The target was an archaeal Roadblock/LAMTOR2 domain-containing protein.

Target sequence: MQFGSDLGITNDDIEKISPQITFITSNADIEAIALVSQEGYQIAFSALPQYQVDGDQFCGLASALLMTGRSTIQTLFQEDLSEIIVRAQDGYIVITNAGRLVIVCAGTEIDTLMKTVKVTRIAAKNLFKIFEGR

Starting antibody Fv, numbered sequentially along each chain: VH: EVQLVESGGGLVQPGGSLRLSCAASGFDIDYYEMHWVRQAPGKGLEWVARIILQLDSTNYADSVKGRFTISADTSKNTAYLQMNSLRAEDTAVYYCARLPISPLRTDKEYWGQGTLVTVSS VL: DIQMTQSPSSLSASVGDRVTITCRASQDISGRLAWYQQKPGKAPKLLIYSASILQSGVPSRFSGSGSGTDFTLTISSLQPEDFATYYCQQGFSSSATFGQGTKVEIK

Co-folded model of the target and the binder:
Amino acid sequence: MQFGSDLGITNDDIEKISPQITFITSNADIEAIALVSQEGYQIAFSALPQYQVDGDQFCGLASALLMTGRSTIQTLFQEDLSEIIVRAQDGYIVITNAGRLVIVCAGTEIDTLMKTVKVTRIAAKNLFKIFEGR
Amino acid sequence: EVQLVESGGGLVQPGGSLRLSCAASGFDIDYYEMHWVRQAPGKGLEWVARIILQLDSTNYADSVKGRFTISADTSKNTAYLQMNSLRAEDTAVYYCARLPISPLRTDKEYWGQGTLVTVSS
Amino acid sequence: DIQMTQSPSSLSASVGDRVTITCRASQDISGRLAWYQQKPGKAPKLLIYSASILQSGVPSRFSGSGSGTDFTLTISSLQPEDFATYYCQQGFSSSATFGQGTKVEIK
Repeated sequence: MQFGSDLGITNDDIEKISPQITFITSNADIEAIALVSQEGYQIAFSALPQYQVDGDQFCGLASALLMTGRSTIQTLFQEDLSEIIVRAQDGYIVITNAGRLVIVCAGTEIDTLMKTVKVTRIAAKNLFKIFEGR
Repeated sequence: EVQLVESGGGLVQPGGSLRLSCAASGFDIDYYEMHWVRQAPGKGLEWVARIILQLDSTNYADSVKGRFTISADTSKNTAYLQMNSLRAEDTAVYYCARLPISPLRTDKEYWGQGTLVTVSS
Repeated sequence: DIQMTQSPSSLSASVGDRVTITCRASQDISGRLAWYQQKPGKAPKLLIYSASILQSGVPSRFSGSGSGTDFTLTISSLQPEDFATYYCQQGFSSSATFGQGTKVEIK
């Protein structure tokens, strides 16, 4: 997984982030994963070979959801967005706030959606702890 | 480098118990599905059990449910298989494995060398 | 547990032959199918995952296909080192069951 250099992500940060990404990719039934900034810019992207969309398109779609979801939660509840789940009959996307960054996962097996949600919540909690006070 | 080293195999009587260990190095078992897979002499592979520590999730093959327990100790980076009420048909080489079954894999599979369990009077 | 049935149980072929091994799942497994090669006295080696994706370092003569319940491993031009037993494994359910194996013997 390649990390973008323009977003203030240091090599030390990558060493701390990478184990959480490995945890997600090893334990969730997903076909694509991205990391985006809180502003929606792509930090990193990985997907199956010949995935139907590239990283720019994947992150762009996720950014649109993220901005709208954050605005909705802030307006209605005056709280930080925790996660967005969009599901279809045979596909889903899970967007999870991890503090320093946002985790985006996509899969096609709907019966595994809740496992993906649980796995990404654990990873996000760990990343909140890793980057707290930075 | 990733390594898995099984131990604890041996000869045991029917109805007896044995605990297998799988010492992992080169990775943290907290982050991976850990599996036990066995192979009886001259036979095919049989999946036995899996554990995902951070999810508190364990699963067992129907043939061993109620008799075998998979567990792990993160401080020792070691997975275990407690085998109780052993039967002759449990005789096999037991492999510890880190299997990347998920469709978005970034890692290769790793297997231990195997440890032989013989259940015989 | 999801049952995985391989066919044939064994076969003999000559170097250069095209070899096809099939695997049927007892239910739809959404392409979560792996193929392993095992040589005598060795641990299994992953060849194919997600039904059709070749593992790094595996020769391109190996390929996988299929969907739903029916999957195929193909060796396009059998080589002497391909003498082995081949297993399919489903990764769909929380039980990671294997097929019973297909032994490939070279004439």

All structures and mutation effects came from computational modelling of the interface, and none was measured in an experiment.

## Trial 1: VH S102F

VH S102F, in CDR-H3, was predicted to boost binding. The serine had touched target S26 and hydrogen-bonded to the backbone of target S26 and A28. Phenylalanine gave up those bonds but lay across target S26, N27, A28 and D29, where a helix runs into a loop, while VH P103 gained contact with target L48. The broader packing probably outweighed the lost bonds. This variant became the parent sequence.

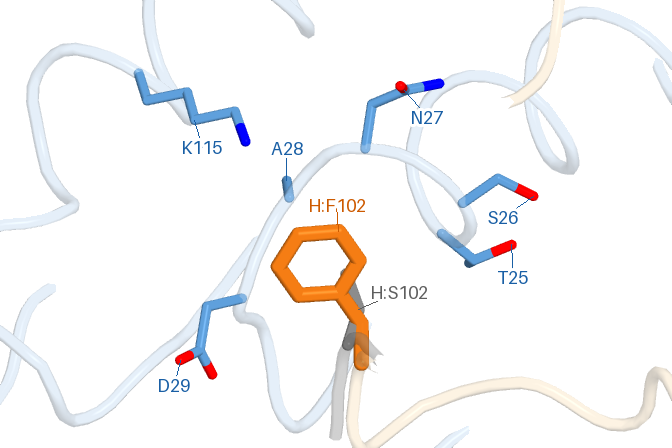
VH S102F beside target T25 to D29 and K115, with the old side chain in gray, the new one in orange and target residues in blue. Dashes in these pictures mark polar contacts in a single prediction; only those that persist from model to model count as bonds in the text.

## Trial 2: VH Y31D

With VH Y31D in CDR-H1, predicted affinity was far lower. The tyrosine had rested against target F23 and hydrogen-bonded to target Q20, with its backbone bonded to target N27. The variant could not be placed reliably on the target, but a short, charged aspartate was plausibly a poor substitute for a ring on this partly hydrophobic helix face. The mutation was discarded.

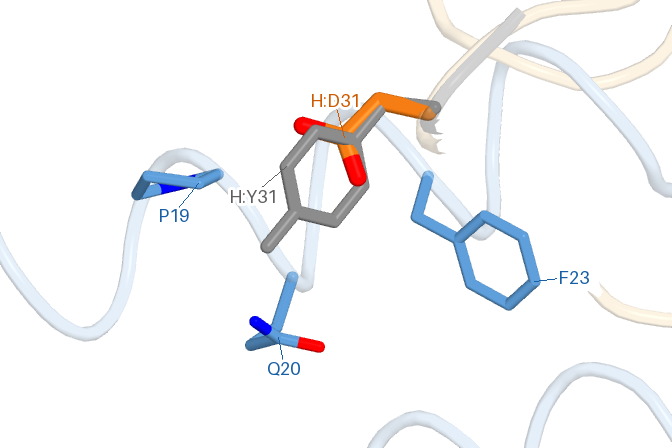
VH Y31D overlaid on the parent's pose, near target P19, Q20 and F23.

## Trial 3: VH Y31F and VL S30E

The combination of VH Y31F and VL S30E scored below the parent sequence and was dropped. Phenylalanine preserved the contact with target F23 and the backbone bond to target N27, but lacked the hydroxyl to bond with target Q20. In CDR-L1, glutamate replaced a hydrogen bond to target E109 with a negative charge beside that acidic residue. Either change could have been responsible.

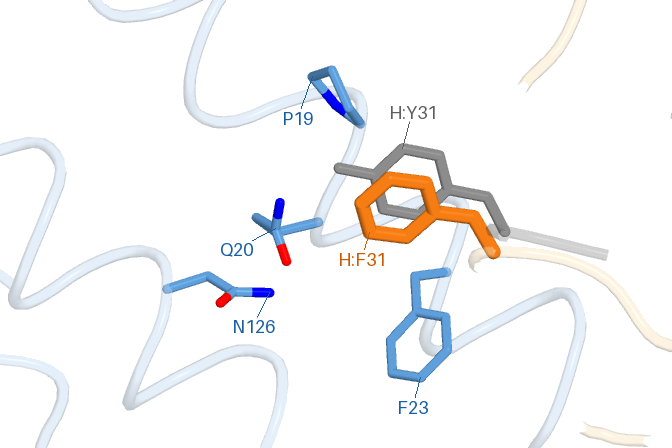
VH Y31F with target P19, Q20, F23 and N126.

## Trial 4: VH I52V

VH I52V, in CDR-H2, left predicted affinity essentially unchanged. Isoleucine had only grazed target N27 and K115, and the smaller valine still brushed N27, so there was apparently little to lose. Elsewhere, VH Q54 gained a hydrogen bond to target N126, and VH L55 lost contact with target K115. The parent sequence was retained.

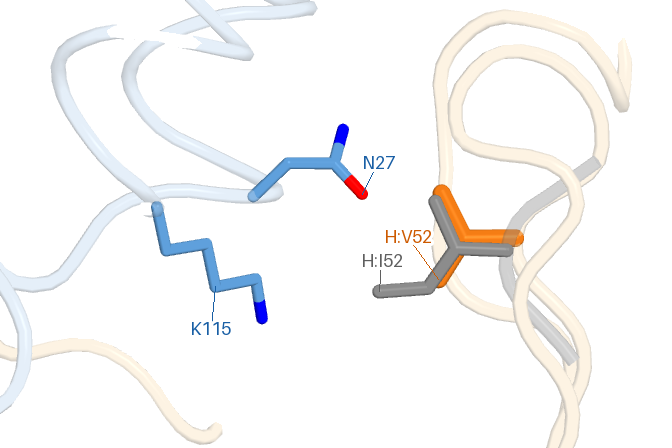
VH I52V near target N27 and K115.

## Trial 5: VH F102N and VL F92V

A variant carrying VH F102N and VL F92V was predicted to bind far more weakly and was not kept. The VH ring had covered target S26 to D29, and the VL ring, in CDR-L3, had leaned on target E109. No dependable binding geometry emerged for the variant. Lost aromatic packing was a likely cause, although the two effects could not be separated.

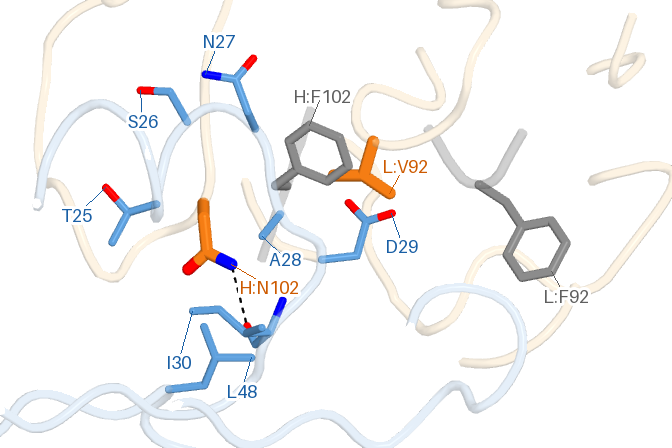
VH F102N and VL F92V, with target T25 to I30 and L48.

## Trial 6: VH L104W

The modelled interface deteriorated sharply with VH L104W. This CDR-H3 leucine had nestled among target T25 on the helix, I30 on the loop, and the strand residues E31, A32, I33, S46 and A47. The tryptophan variant yielded no trustworthy complex, perhaps because its double ring was too bulky for that pocket. Leucine stayed.

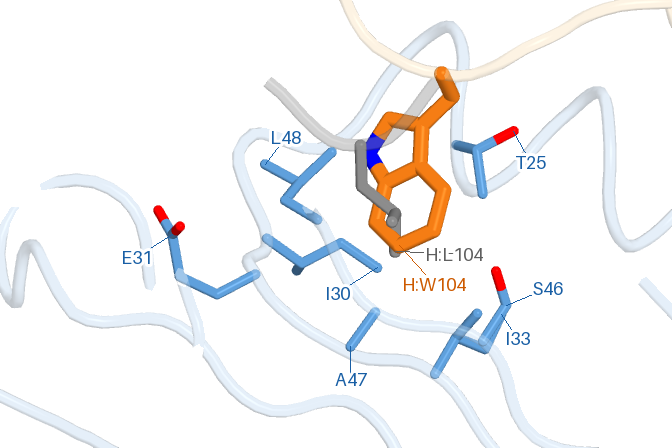
VH L104W among target T25, I30, E31, I33 and S46 to L48.

## Trial 7: VH E33N

VH E33N, in CDR-H1, scored far above the parent sequence and was carried forward. Glutamate had formed a salt bridge with target K115, whereas asparagine hydrogen-bonded to target N27 and the backbone of target S26. A short, neutral amide seemed to suit these polar groups at the end of the helix.

The surroundings shifted too. VH I52 packed against target N27, VH L55 reached target F23, and VH Q54 bonded to target N126, while VH Y31 lost its contacts with target F23 and N27. VH R50 no longer lay near target K115, which may have relieved repulsion between positive charges.

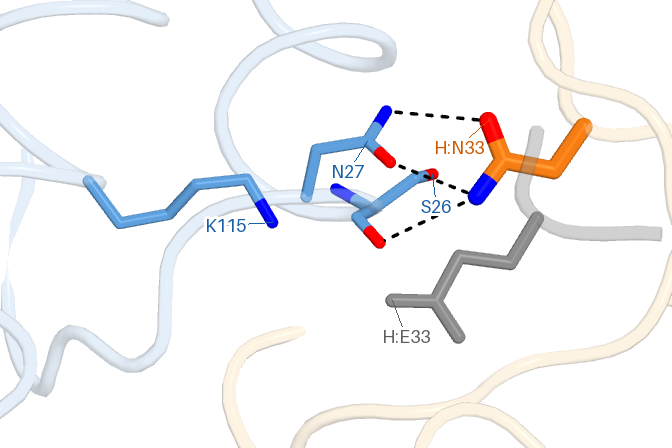
VH E33N with target S26, N27 and K115.

## Trial 8: VH Y31W and VH S57E

Predicted affinity was higher with VH Y31W and VH S57E together. The tyrosine had by now been lying against target P19 and Q20; the larger tryptophan spanned two target helices, touching Q20 and F23 on one and I122 and N126 on the other. In CDR-H2, a serine with no lasting contact gave way to a glutamate that formed a salt bridge with target K115. Either could have helped, and both entered the parent sequence.

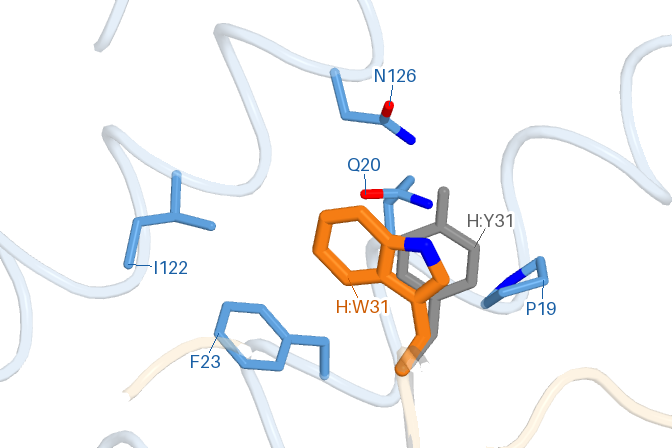
VH Y31W with target P19, Q20, F23, I122 and N126.

## Trial 9: VL A96F

VL A96F scored about level with the parent sequence. Neither alanine nor phenylalanine made steady contact with the target from this CDR-L3 position, which probably explained why the extra bulk mattered so little. The mutation was not adopted.

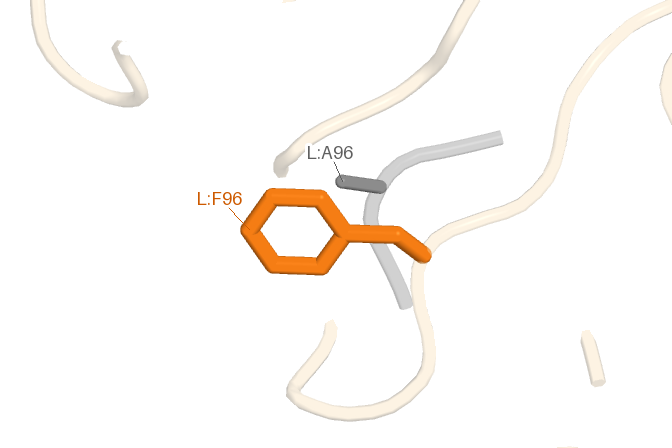
VL A96F, with no target residue near enough to be drawn.

## Trial 10: VH P100N

The VH P100N variant was predicted to bind more tightly. The CDR-H3 proline had made no persistent target contact, whereas asparagine hydrogen-bonded to target S26. Adding a polar partner for the helix end appeared to outweigh a lost contact between VH L104 and target E31. The mutation joined the parent sequence.

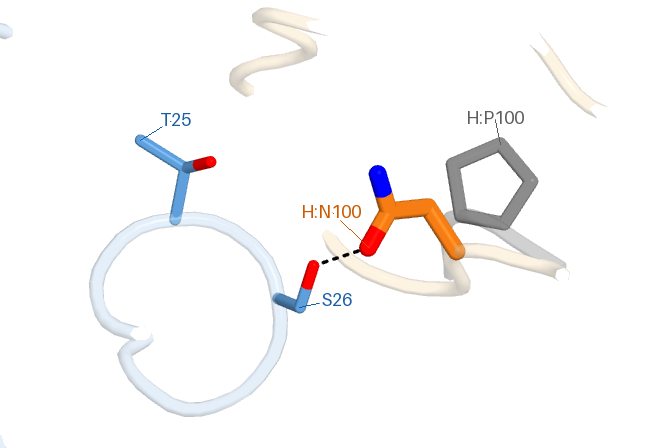
VH P100N beside target T25 and S26.

## Trial 11: VH I52V and VH T106G

Together, VH I52V and VH T106G were predicted to diminish binding. Valine touched target N27 as isoleucine had. The CDR-H3 threonine had packed against target I21 and T25 and hydrogen-bonded to target T22 and T25, and glycine kept none of this. VH F102 also lost most of its packing, although VH R105 gained contact with target S18. Since VH I52V had been neutral in an earlier parent, the glycine was the likelier cause. Neither mutation was kept.

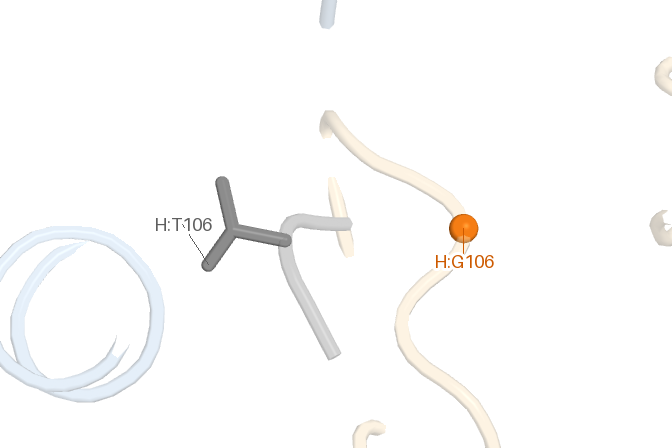
VH T106G, with the earlier binder overlaid on the new pose and no target residue near enough to be drawn.

## Trial 12: VH Y32V and VH L104Y

Pairing VH Y32V with VH L104Y gave a much lower predicted affinity. In CDR-H1, the tyrosine had covered target P19 and T22, but valine scarcely reached T22. The new tyrosine at VH 104 hydrogen-bonded to target S46 yet lost leucine's contacts with target I30 and A32. VH W31 and VH T106 also lost some packing, suggesting a poorer fit for both loops. The parent sequence stood.

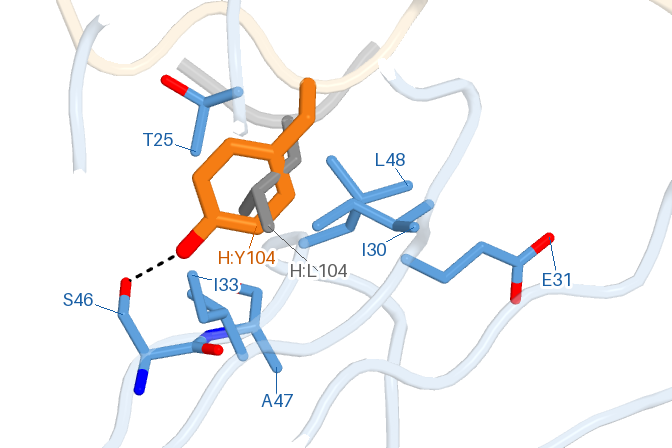
VH L104Y with target T25, I30, E31, I33 and S46 to L48.

## Trial 13: VH N33L and VH Q54A

When VH N33L and VH Q54A were introduced, the modelled interface deteriorated. Leucine's nonpolar side chain could not reproduce asparagine's hydrogen bonds to target S26 and N27, and only skimmed those residues. In CDR-H2, alanine retained glutamine's contact with target F23. New interactions elsewhere included a salt bridge from VH E57 to target K118. The missing amide bonds offered the simplest explanation, though neither mutation was tested alone. Both were discarded.

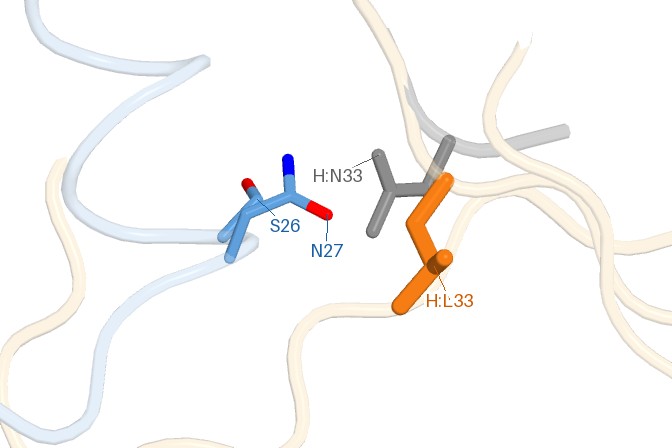
VH N33L next to target S26 and N27.

## Trial 14: VH N33Y and VH N100H

The variant with VH N33Y and VH N100H was predicted to bind more weakly and was set aside. The asparagines' hydrogen bonds to target S26 and N27 disappeared. Instead, tyrosine lay against target N27 and bonded to target K115, while histidine touched target T25 and S26 and bonded to the T25 backbone. VH R50 again approached the like-charged target K115. The rings may have fitted the helix end less well than the compact amides.

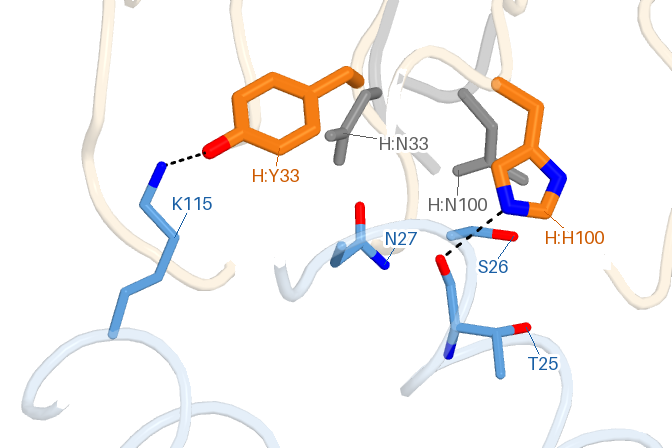
VH N33Y and VH N100H near target T25, S26, N27 and K115, with the earlier binder overlaid on the new pose.

## Trial 15: VH L104Y

On its own, VH L104Y scored below the parent sequence and was not retained. Tyrosine made hydrogen bonds to target S46 and the backbone of target S46 and A47, but again lost contact with target I30 and A32. Neighbouring VH P103 and VH T106 also lost packing. As with tryptophan, the ring was probably too large to sit as leucine did. The drop was smaller than in trial 12, implying that VH Y32V had carried its own cost there.

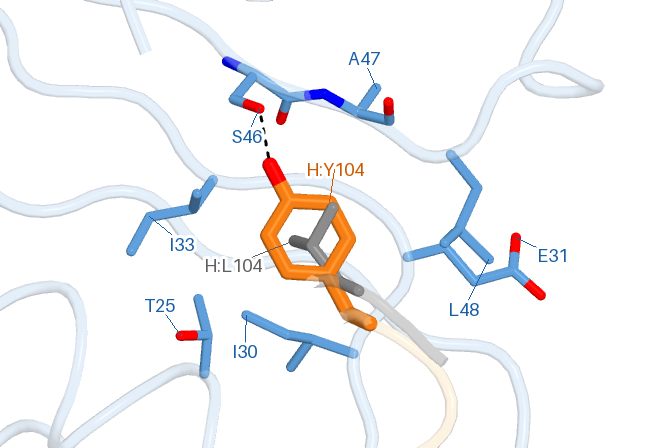
VH L104Y surrounded by target T25, I30, E31, I33 and S46 to L48.

## Final design

The best design was the parent sequence established in trial 10, carrying VH Y31W, E33N, S57E, P100N and S102F with VL unchanged. Its interface was modelled with confidence, and it was predicted to bind far more tightly than the starting antibody.

Final sequence: VH: EVQLVESGGGLVQPGGSLRLSCAASGFDIDWYNMHWVRQAPGKGLEWVARIILQLDETNYADSVKGRFTISADTSKNTAYLQMNSLRAEDTAVYYCARLNIFPLRTDKEYWGQGTLVTVSS VL: DIQMTQSPSSLSASVGDRVTITCRASQDISGRLAWYQQKPGKAPKLLIYSASILQSGVPSRFSGSGSGTDFTLTISSLQPEDFATYYCQQGFSSSATFGQGTKVEIK

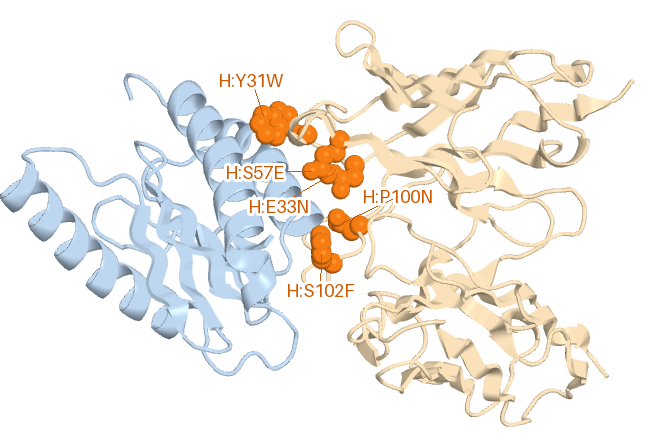
The whole final complex, with the target in pale blue, the binder in pale orange and side chains that differ from the start as orange spheres.

## What the predictions favored

The predictions favored compact amides at VH 33 and VH 100, hydrogen-bonding to the helix end at target S26 and N27, with VH E33N giving the largest single gain. Around them, they favored aromatic cover: VH F102 over target S26 to D29, VH Y32 on target P19 and T22, and a ring at VH 31 near target Q20 and F23. Tryptophan there was favored jointly with VH E57, which faced target K115.

Leucine at VH 104 suited the pocket around target I30, A32 and I33, and VH T106 appeared to support it through packing and hydrogen bonds along the helix. The light chain had a smaller footprint, with VL R32 paired with target D29 and VL I53 against target P49.

The predictions disfavored aspartate at VH 31 and bulky aromatics at VH 104, even when the ring brought new hydrogen bonds. Less conclusively, paired mutations argued against enlarging the two asparagines, shrinking VH Y32 or VH T106, and placing an acidic side chain beside target E109.